# Reading the interface of a minibinder against a Mesorhizobium head decoration protein

The starting design is an 89-residue helical minibinder that lays its second and third helices against a head decoration protein from an unclassified Mesorhizobium. Everything said here about structures and binding comes from computation, not from experiment.

Target sequence, possibly one domain of the protein: MWTENVALVAHEGRHAAEFILSEGNGHISRDLGKAGATLAPGAVVKLSGNKLVSYDGTGTVAGIMMYDCVDDAIVTFIVRKAEVNGKLLTSTEQTSGEIDAGAIAGLLALGIAVR

Starting binder: SSPAEIEARIRRAIREGLREAYPEAKRAFRRVLRAYGPGGMNLAEDAAMAVFAPVLDRMLDEHPENGELVIALFNELETERMEQIVAES

Predicted structure:
């Protein structure tokens, strides 16, 4: 069954993704993935098996969540060709303030500039 | 099966799923673009991607041992279809 959350997230299309300063065309900068947790806009994520989870300083950064989603939802997320406000991002290792250096480096490796 | 044979099989299945969904994805894209005009391009893209999303969900279910490969191949092939929709519209 197609998940209702994928459709809702895609159609909202707006400002749950306030961290985006600039972006190429959405079909180029955005991919689809499967959420492996409840995730919020601005969460830096990695793949754990088949699913997107918060980046915890290990593994490879896969991108940034654009919208609120629940576990098992198919979601769009930012994966390349974007410029983002780092103050609006989160990761598992962030306690307050800026996200960790590993997250920033991982985003740069994808072609996402963190400002 | 070899890694190359597994990849080829998955790629073929994704292509077929995207081909089957393509007419609906294109209609969804055009409907949103017509309703919102050029300023609604990202909304139209999201609407089409939402039509393709069940293909990814099915492929992940069918190939649990190859999830990273499925995601990579799906997004490669899905982007090609999206470029086609945009070019034709």
């Amino acid at each position: 069954m197609w998940t209702e959350n994928v459709a809702l997230v895609a159609h909202e299309g707006r400002h749950a993704a306030e961290f985006i300063l600039s972006e190429g065309n959405g079909h180029i900068s955005r991919d689809l993935g499967k959420a492996g947790a409840t995730l919020a806009p601005g969460a830096v994520v990695k793949l754990s098996g088949n699913k997107l989870v918060s980046y915890d300083g290990t593994g490879t950064v896969a991108g940034i969540m654009m919208y609120d989603c629940v576990d098992d939802a198919i979601v769009t997320f930012i994966v390349r060709k974007a410029e983002v406000n780092g103050k609006l991002l989160t990761s598992t290792e962030q306690t307050s303030g800026e996200i960790d250096a590993g997250a920033i480096a991982g985003l740069l490796a994808l072609g996402i500039a963190v400002r | 099966s070899s890694p190359a044979e597994i990849e080829a099989r998955i790629r073929r299945a994704i292509r077929e799923g995207l081909r089957e969904a393509y007419p609906e994805a294109k209609r969804a894209f055009r409907r949103v673009l017509r309703a919102y005009g050029p300023g609604g391009m990202n909304l139209a893209e999201d609407a089409a991607m939402a039509v393709f999303a069940p293909v990814l969900d099915r492929m992940l279910d069918e190939h649990p041992e190859n999830g990273e490969l499925v995601i990579a191949l799906f997004n490669e092939l899905e982007t090609e279809r999206m470029e086609q929709i945009v070019a034709e519209s």

Helix 2 supplies most of the interface. Near its beginning, binder N42 and E45 hydrogen bond to the target's G26/H27 segment, and binder D46 forms a salt bridge with target R30. In the middle, binder M49, A53 and L56 cover a strand surface that includes target L32, G33, I74 and T76. Farther along, binder D57 and D61 pair with target K34. From helix 3, binder I71, F74 and M82 rest against target L47, L32 and H27 respectively, while binder N75 sits beside target D31 and L32.

## Candidate 1: N75A

With N75A in helix 3, the binder is predicted to hold the target far less tightly, so the starting design remains the parent sequence.

The asparagine lies against target D31 and hydrogen bonds to the backbone of target L32. Alanine only grazes D31, and its methyl group cannot make that bond. A backbone polar group is costly to cover without giving it a partner, which probably contributes to the loss.

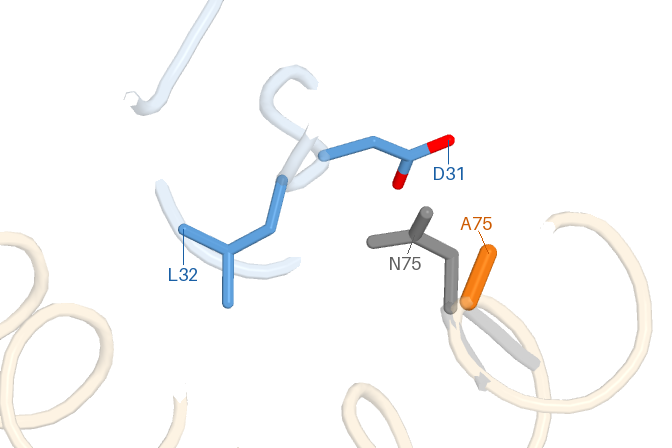
Binder N75A beside target D31 and L32, with the old side chain in gray, the new one in orange and target residues in blue. Only one of the repeated predictions is pictured each time, with dashes for its possible hydrogen bonds; the text goes by what most predictions agree on, which may be fewer bonds.

## Candidate 2: N75F

When N75F is introduced into the parent sequence, predicted binding is greatly weakened, and the replacement is dropped.

This candidate has no reliable modelled placement on the target, so its contacts cannot be read. Phenylalanine offers much more surface than alanine, but it too lacks a group that could take over the hydrogen bond to target L32. That shared deficiency is a plausible cause of both results.

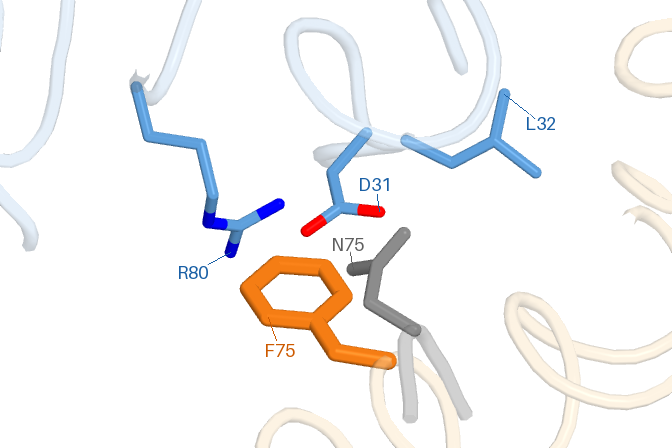
Binder N75F with target D31, L32 and R80.

## Candidate 3: D46E

With D46E in helix 2, the binder is expected to bind more tightly, and this candidate becomes the parent sequence.

Aspartate forms a salt bridge with target R30 and a hydrogen bond with target Y67. Glutamate keeps the salt bridge, but now leans on target T76 and hydrogen bonds to it. The extra methylene may let the same charge settle more comfortably against the strands. The binder also shifts on the target, so the gain need not be entirely local.

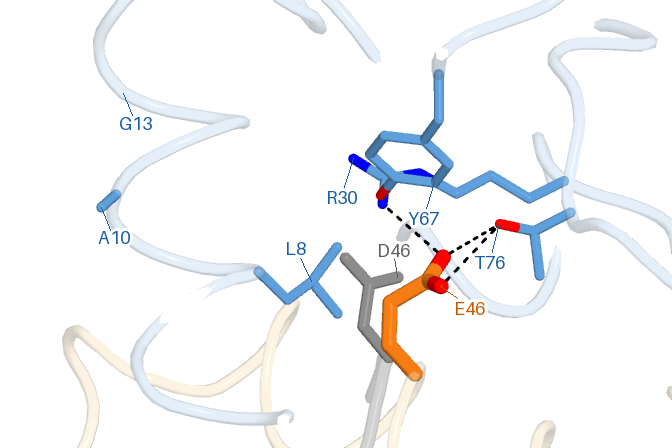
Binder D46E among target residues including R30, Y67 and T76.

## Candidate 4: N42D

With N42D in helix 2, the modelled binder appears to bind about as tightly as before. The parent sequence keeps N42.

Although binder N42 bonds to the backbone of target G26 in the starting design, in the current parent it only skims target E23, G26 and R30. Aspartate stays just as marginal near G26 and R30. It forms no salt bridge with the arginine, which suggests that merely placing an opposite charge nearby is not enough.

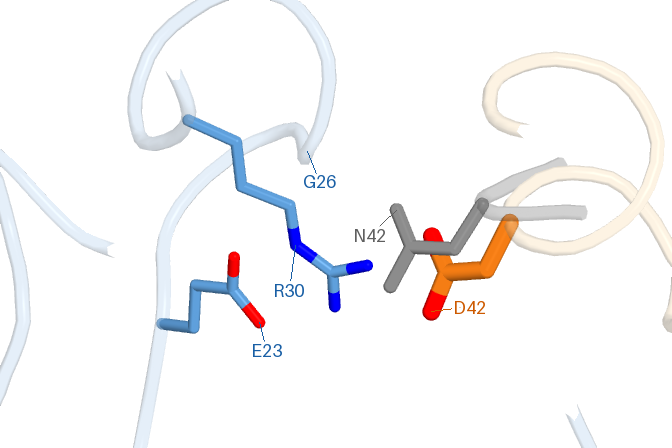
Binder N42D near target E23, G26 and R30.

## Candidate 5: A53K

Introducing A53K into helix 2 leaves computed binding essentially unchanged, and it is not carried forward.

Alanine sits against target L32 and I74. Lysine keeps both and reaches target V75, presumably using the hydrocarbon part of its side chain, while binder M49 loses contact with target T76. The gain and loss may cancel, and the new charge finds no salt bridge.

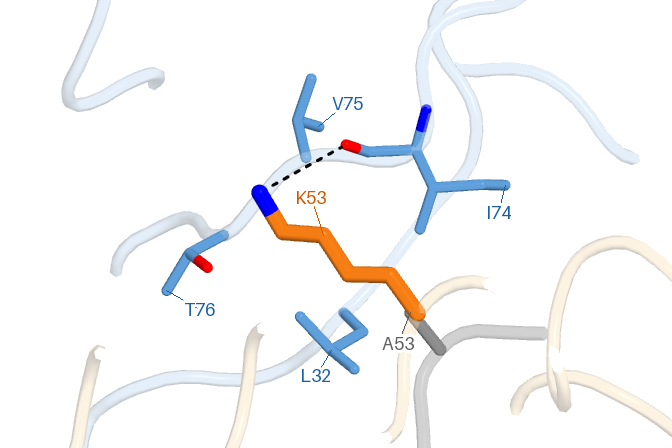
Binder A53K with target L32, I74, V75 and T76.

## Candidate 6: N75W

With N75W, the binder is expected to bind less tightly, so N75 stays.

Tryptophan preserves the contact with target D31 and the bond to the L32 backbone, and adds target F77 and V79. Its ring NH can donate a hydrogen bond, which may be why the setback is milder than with alanine or phenylalanine, although those are compared with an earlier parent.

The cost seems to arise elsewhere. Binder E46 gains contact with target Y67, but binder M49 and L56 come away from target R30 and G33 respectively, and binder E78 ends up near the like charge of target D31.

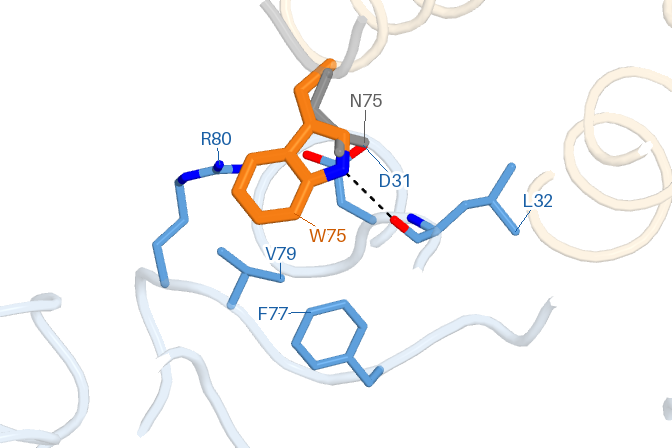
Binder N75W with target D31, L32, F77, V79 and R80.

## Candidate 7: I71L

With I71L in helix 3, the binder appears in the prediction to bind just as tightly, and the parent sequence stands.

Isoleucine touches target L47, and leucine touches both L47 and target N50. The two side chains have the same size and differ in branching, so either seems to give this patch adequate hydrophobic cover.

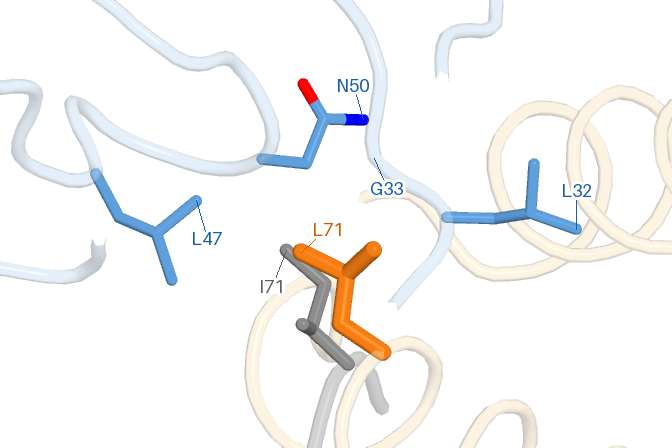
Binder I71L with target L32, G33, L47 and N50.

## Candidate 8: T79D

When T79D is introduced into helix 3, modelled binding is weakened, and the replacement is discarded.

Threonine makes only glancing contact with target H27 and D31, as aspartate does with target H27 and I28. Binder E83 gains a hydrogen bond to H27, while binder E45 loses its close fit against target G26. These changes do not clearly explain the result. An added acid near target D31 could be unfavorable, as could aspartate's low helix propensity.

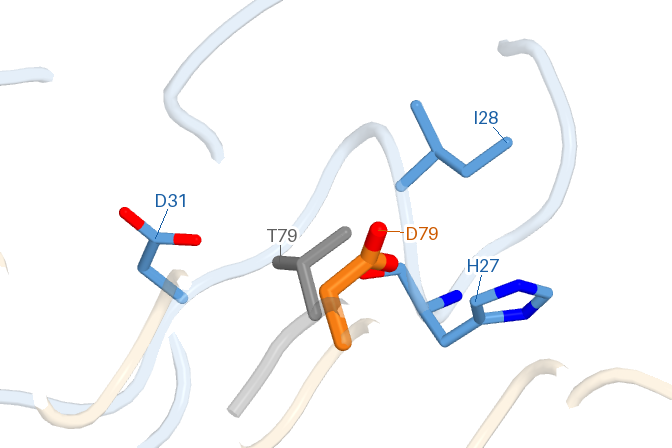
Binder T79D near target H27, I28 and D31.

## Candidate 9: L60F

With L60F in helix 2, the binder is expected to bind about as tightly, and L60 is retained.

Both side chains lie against target K34 and N50, so the larger ring finds no new partner. The binder shifts, and its D61 loses the salt bridge to K34. Either that bridge contributes little or the ring compensates for it; this candidate cannot separate the two.

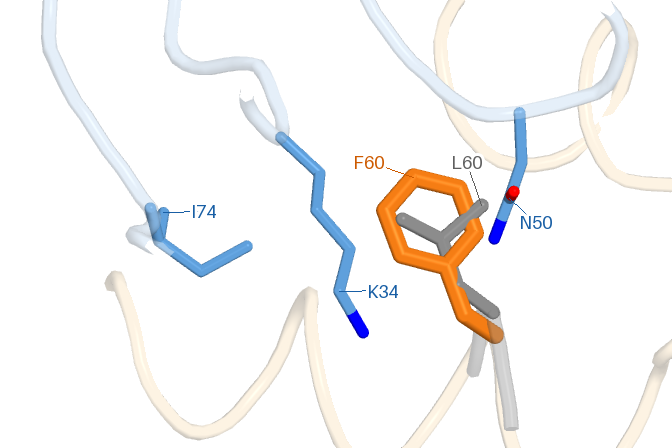
Binder L60F with target K34, N50 and I74.

## Candidate 10: L56E

With L56E in helix 2, the binder is predicted to bind far less tightly. The parent sequence is unchanged.

Leucine covers target L32, G33 and I74, a largely nonpolar patch in the middle of the interface. With glutamate, no dependable arrangement of the complex emerges. The likely problem is that a carboxylate would have to shed its water to occupy this site, while the hydrophobic cover is lost as well.

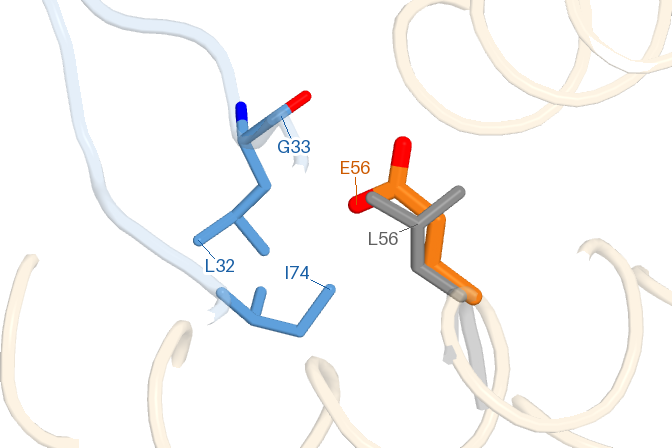
Binder L56E laid onto the parent sequence's pose, with target L32, G33 and I74.

## Candidate 11: H63L

Placing H63L in the loop between helices 2 and 3 leaves predicted binding essentially unchanged, and it is not kept.

Histidine just brushes target N50, and leucine has no persistent contact with the target. Elsewhere, binder E46 gains target Y67 and binder L60 loses N50. The position is probably too peripheral for a hydrophobic side chain to help.

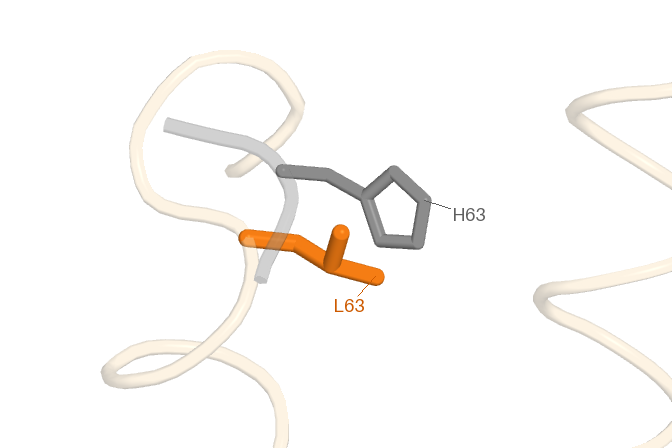
Binder H63L, with no target residue close enough to draw.

## Candidate 12: N66D

With N66D in the same loop, the binder is expected to bind just as tightly, so the parent sequence keeps N66.

Neither residue engages the target consistently. Exchanging an amide for a similarly shaped acid presumably matters little when the side chain has no target partner.

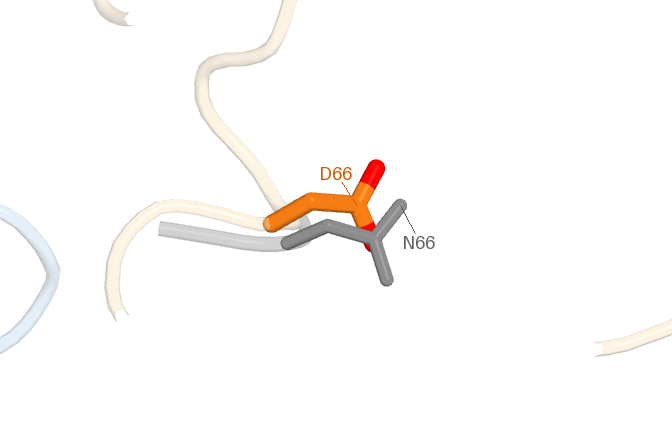
Binder N66D, with no target residue near enough to be shown.

## Candidate 13: E83N

With E83N in helix 3, the computed binding appears about as tight as before, and the replacement is not adopted.

Glutamate sits at the fringe of target H27 and I28. Asparagine makes a hydrogen bond to H27, and binder M49 also gains contact with that histidine. A hydrogen bond at the edge of an interface often just replaces one to water, which may explain the lack of benefit.

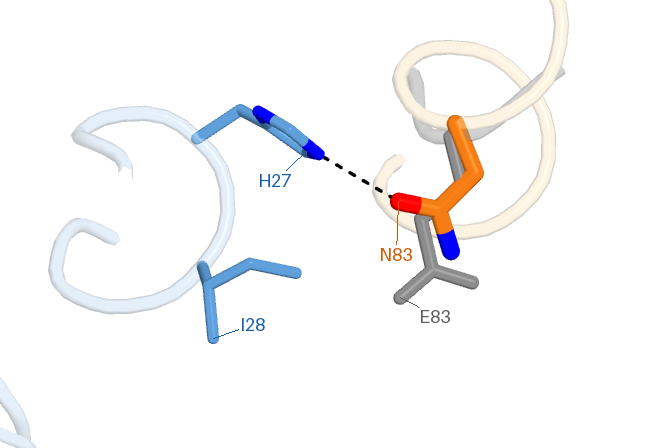
Binder E83N beside target H27 and I28.

## Candidate 14: L56F

When L56F is introduced into the parent sequence, predicted binding is improved. The new parent carries both D46E and L56F.

Phenylalanine covers the same target residues as leucine: L32, G33 and I74. Because glycine has no side chain, G33 may leave a shallow space that a flat ring fills better. Together with L56E, this suggests a site that rewards broad nonpolar cover. Binder M49 and A53 lose contact with target L32, and binder L60 with target N50, so the gain seems to reflect quality of fit more than added partners.

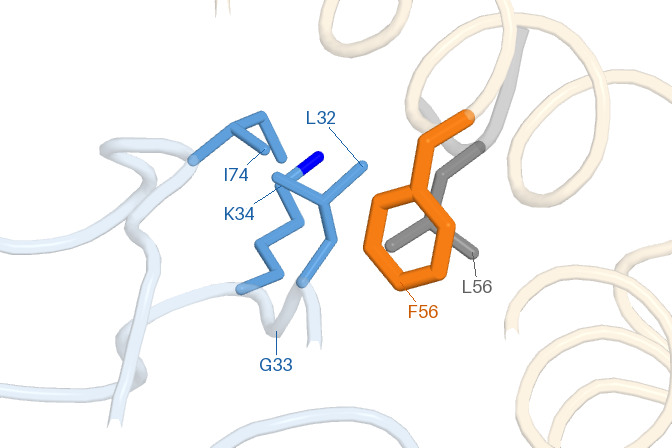
Binder L56F with target L32, G33, K34 and I74.

## Candidate 15: A50E

With A50E in helix 2, the binder is expected to bind about as tightly as the new parent sequence, which keeps A50.

Both residues rest against target W2, and glutamate adds no polar interaction. Its carboxylate can probably remain in water here, which would explain why an acid is tolerated at binder position 50 but not at 56.

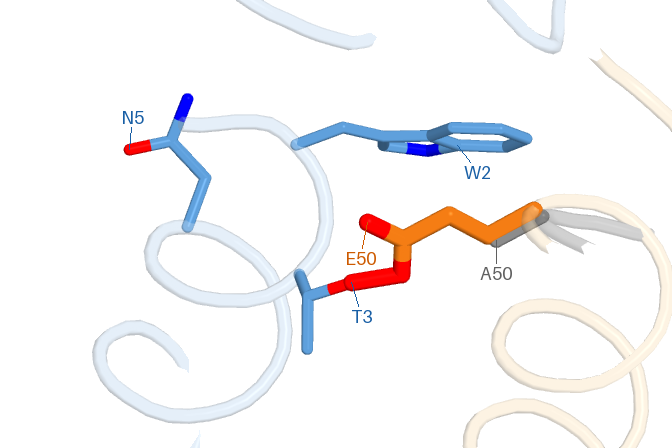
Binder A50E with target W2, T3 and N5.

## Candidate 16: L43P

With L43P in helix 2, the modelled binder appears to bind just as tightly, and L43 stays.

Leucine lies against target V9 and A10, whereas proline only grazes target A10 and E12. The leucine's contacts therefore seem dispensable. Proline usually disrupts helices, but it is often accepted near their beginning, where this residue sits.

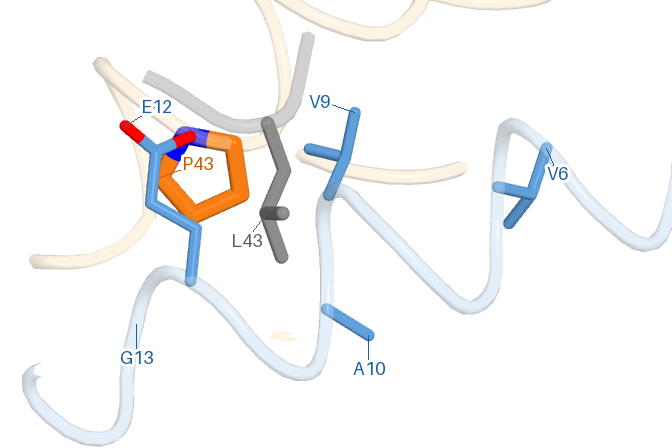
Binder L43P near target residues including V9, A10 and E12.

## The resulting design and what the target favors

The best design overall is candidate 14, which combines D46E and L56F. It has a confidently modelled interface and is predicted to bind far better than the starting design.

Final binder: SSPAEIEARIRRAIREGLREAYPEAKRAFRRVLRAYGPGGMNLAEEAAMAVFAPVFDRMLDEHPENGELVIALFNELETERMEQIVAES

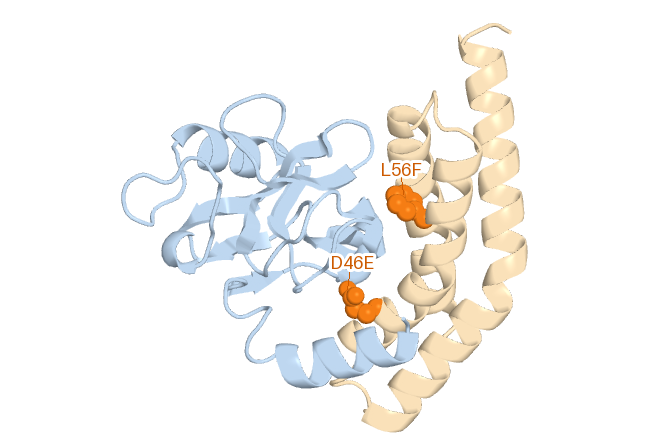
The whole final complex, with the target in pale blue, the binder in pale orange and the side chains changed by D46E and L56F as orange spheres.

The predictions favor a hydrophobic center flanked by well-placed polar groups. Binder position 56 needs a nonpolar side chain over target L32, G33 and I74, with phenylalanine ahead of leucine. At binder position 46, glutamate is preferred to aspartate, and in the final model it reaches target R30, Y67 and T76. Binder position 75 does best with asparagine, a compact hydrogen bonding partner for the target L32 backbone. Binder E45, M49, D57 and F74 also keep their places at the interface, though no candidate tests them.

The predictions argue against an acid at binder position 56, aspartate at 79, and alanine or aromatic rings at 75, especially side chains that give up the backbone hydrogen bond. The replacements tried at binder positions 42, 43, 50, 53, 60, 63, 66, 71 and 83 make little computed difference, even when they add a contact. The predicted gains come from refining the fit of residues already on the target's strands while preserving their chemical character.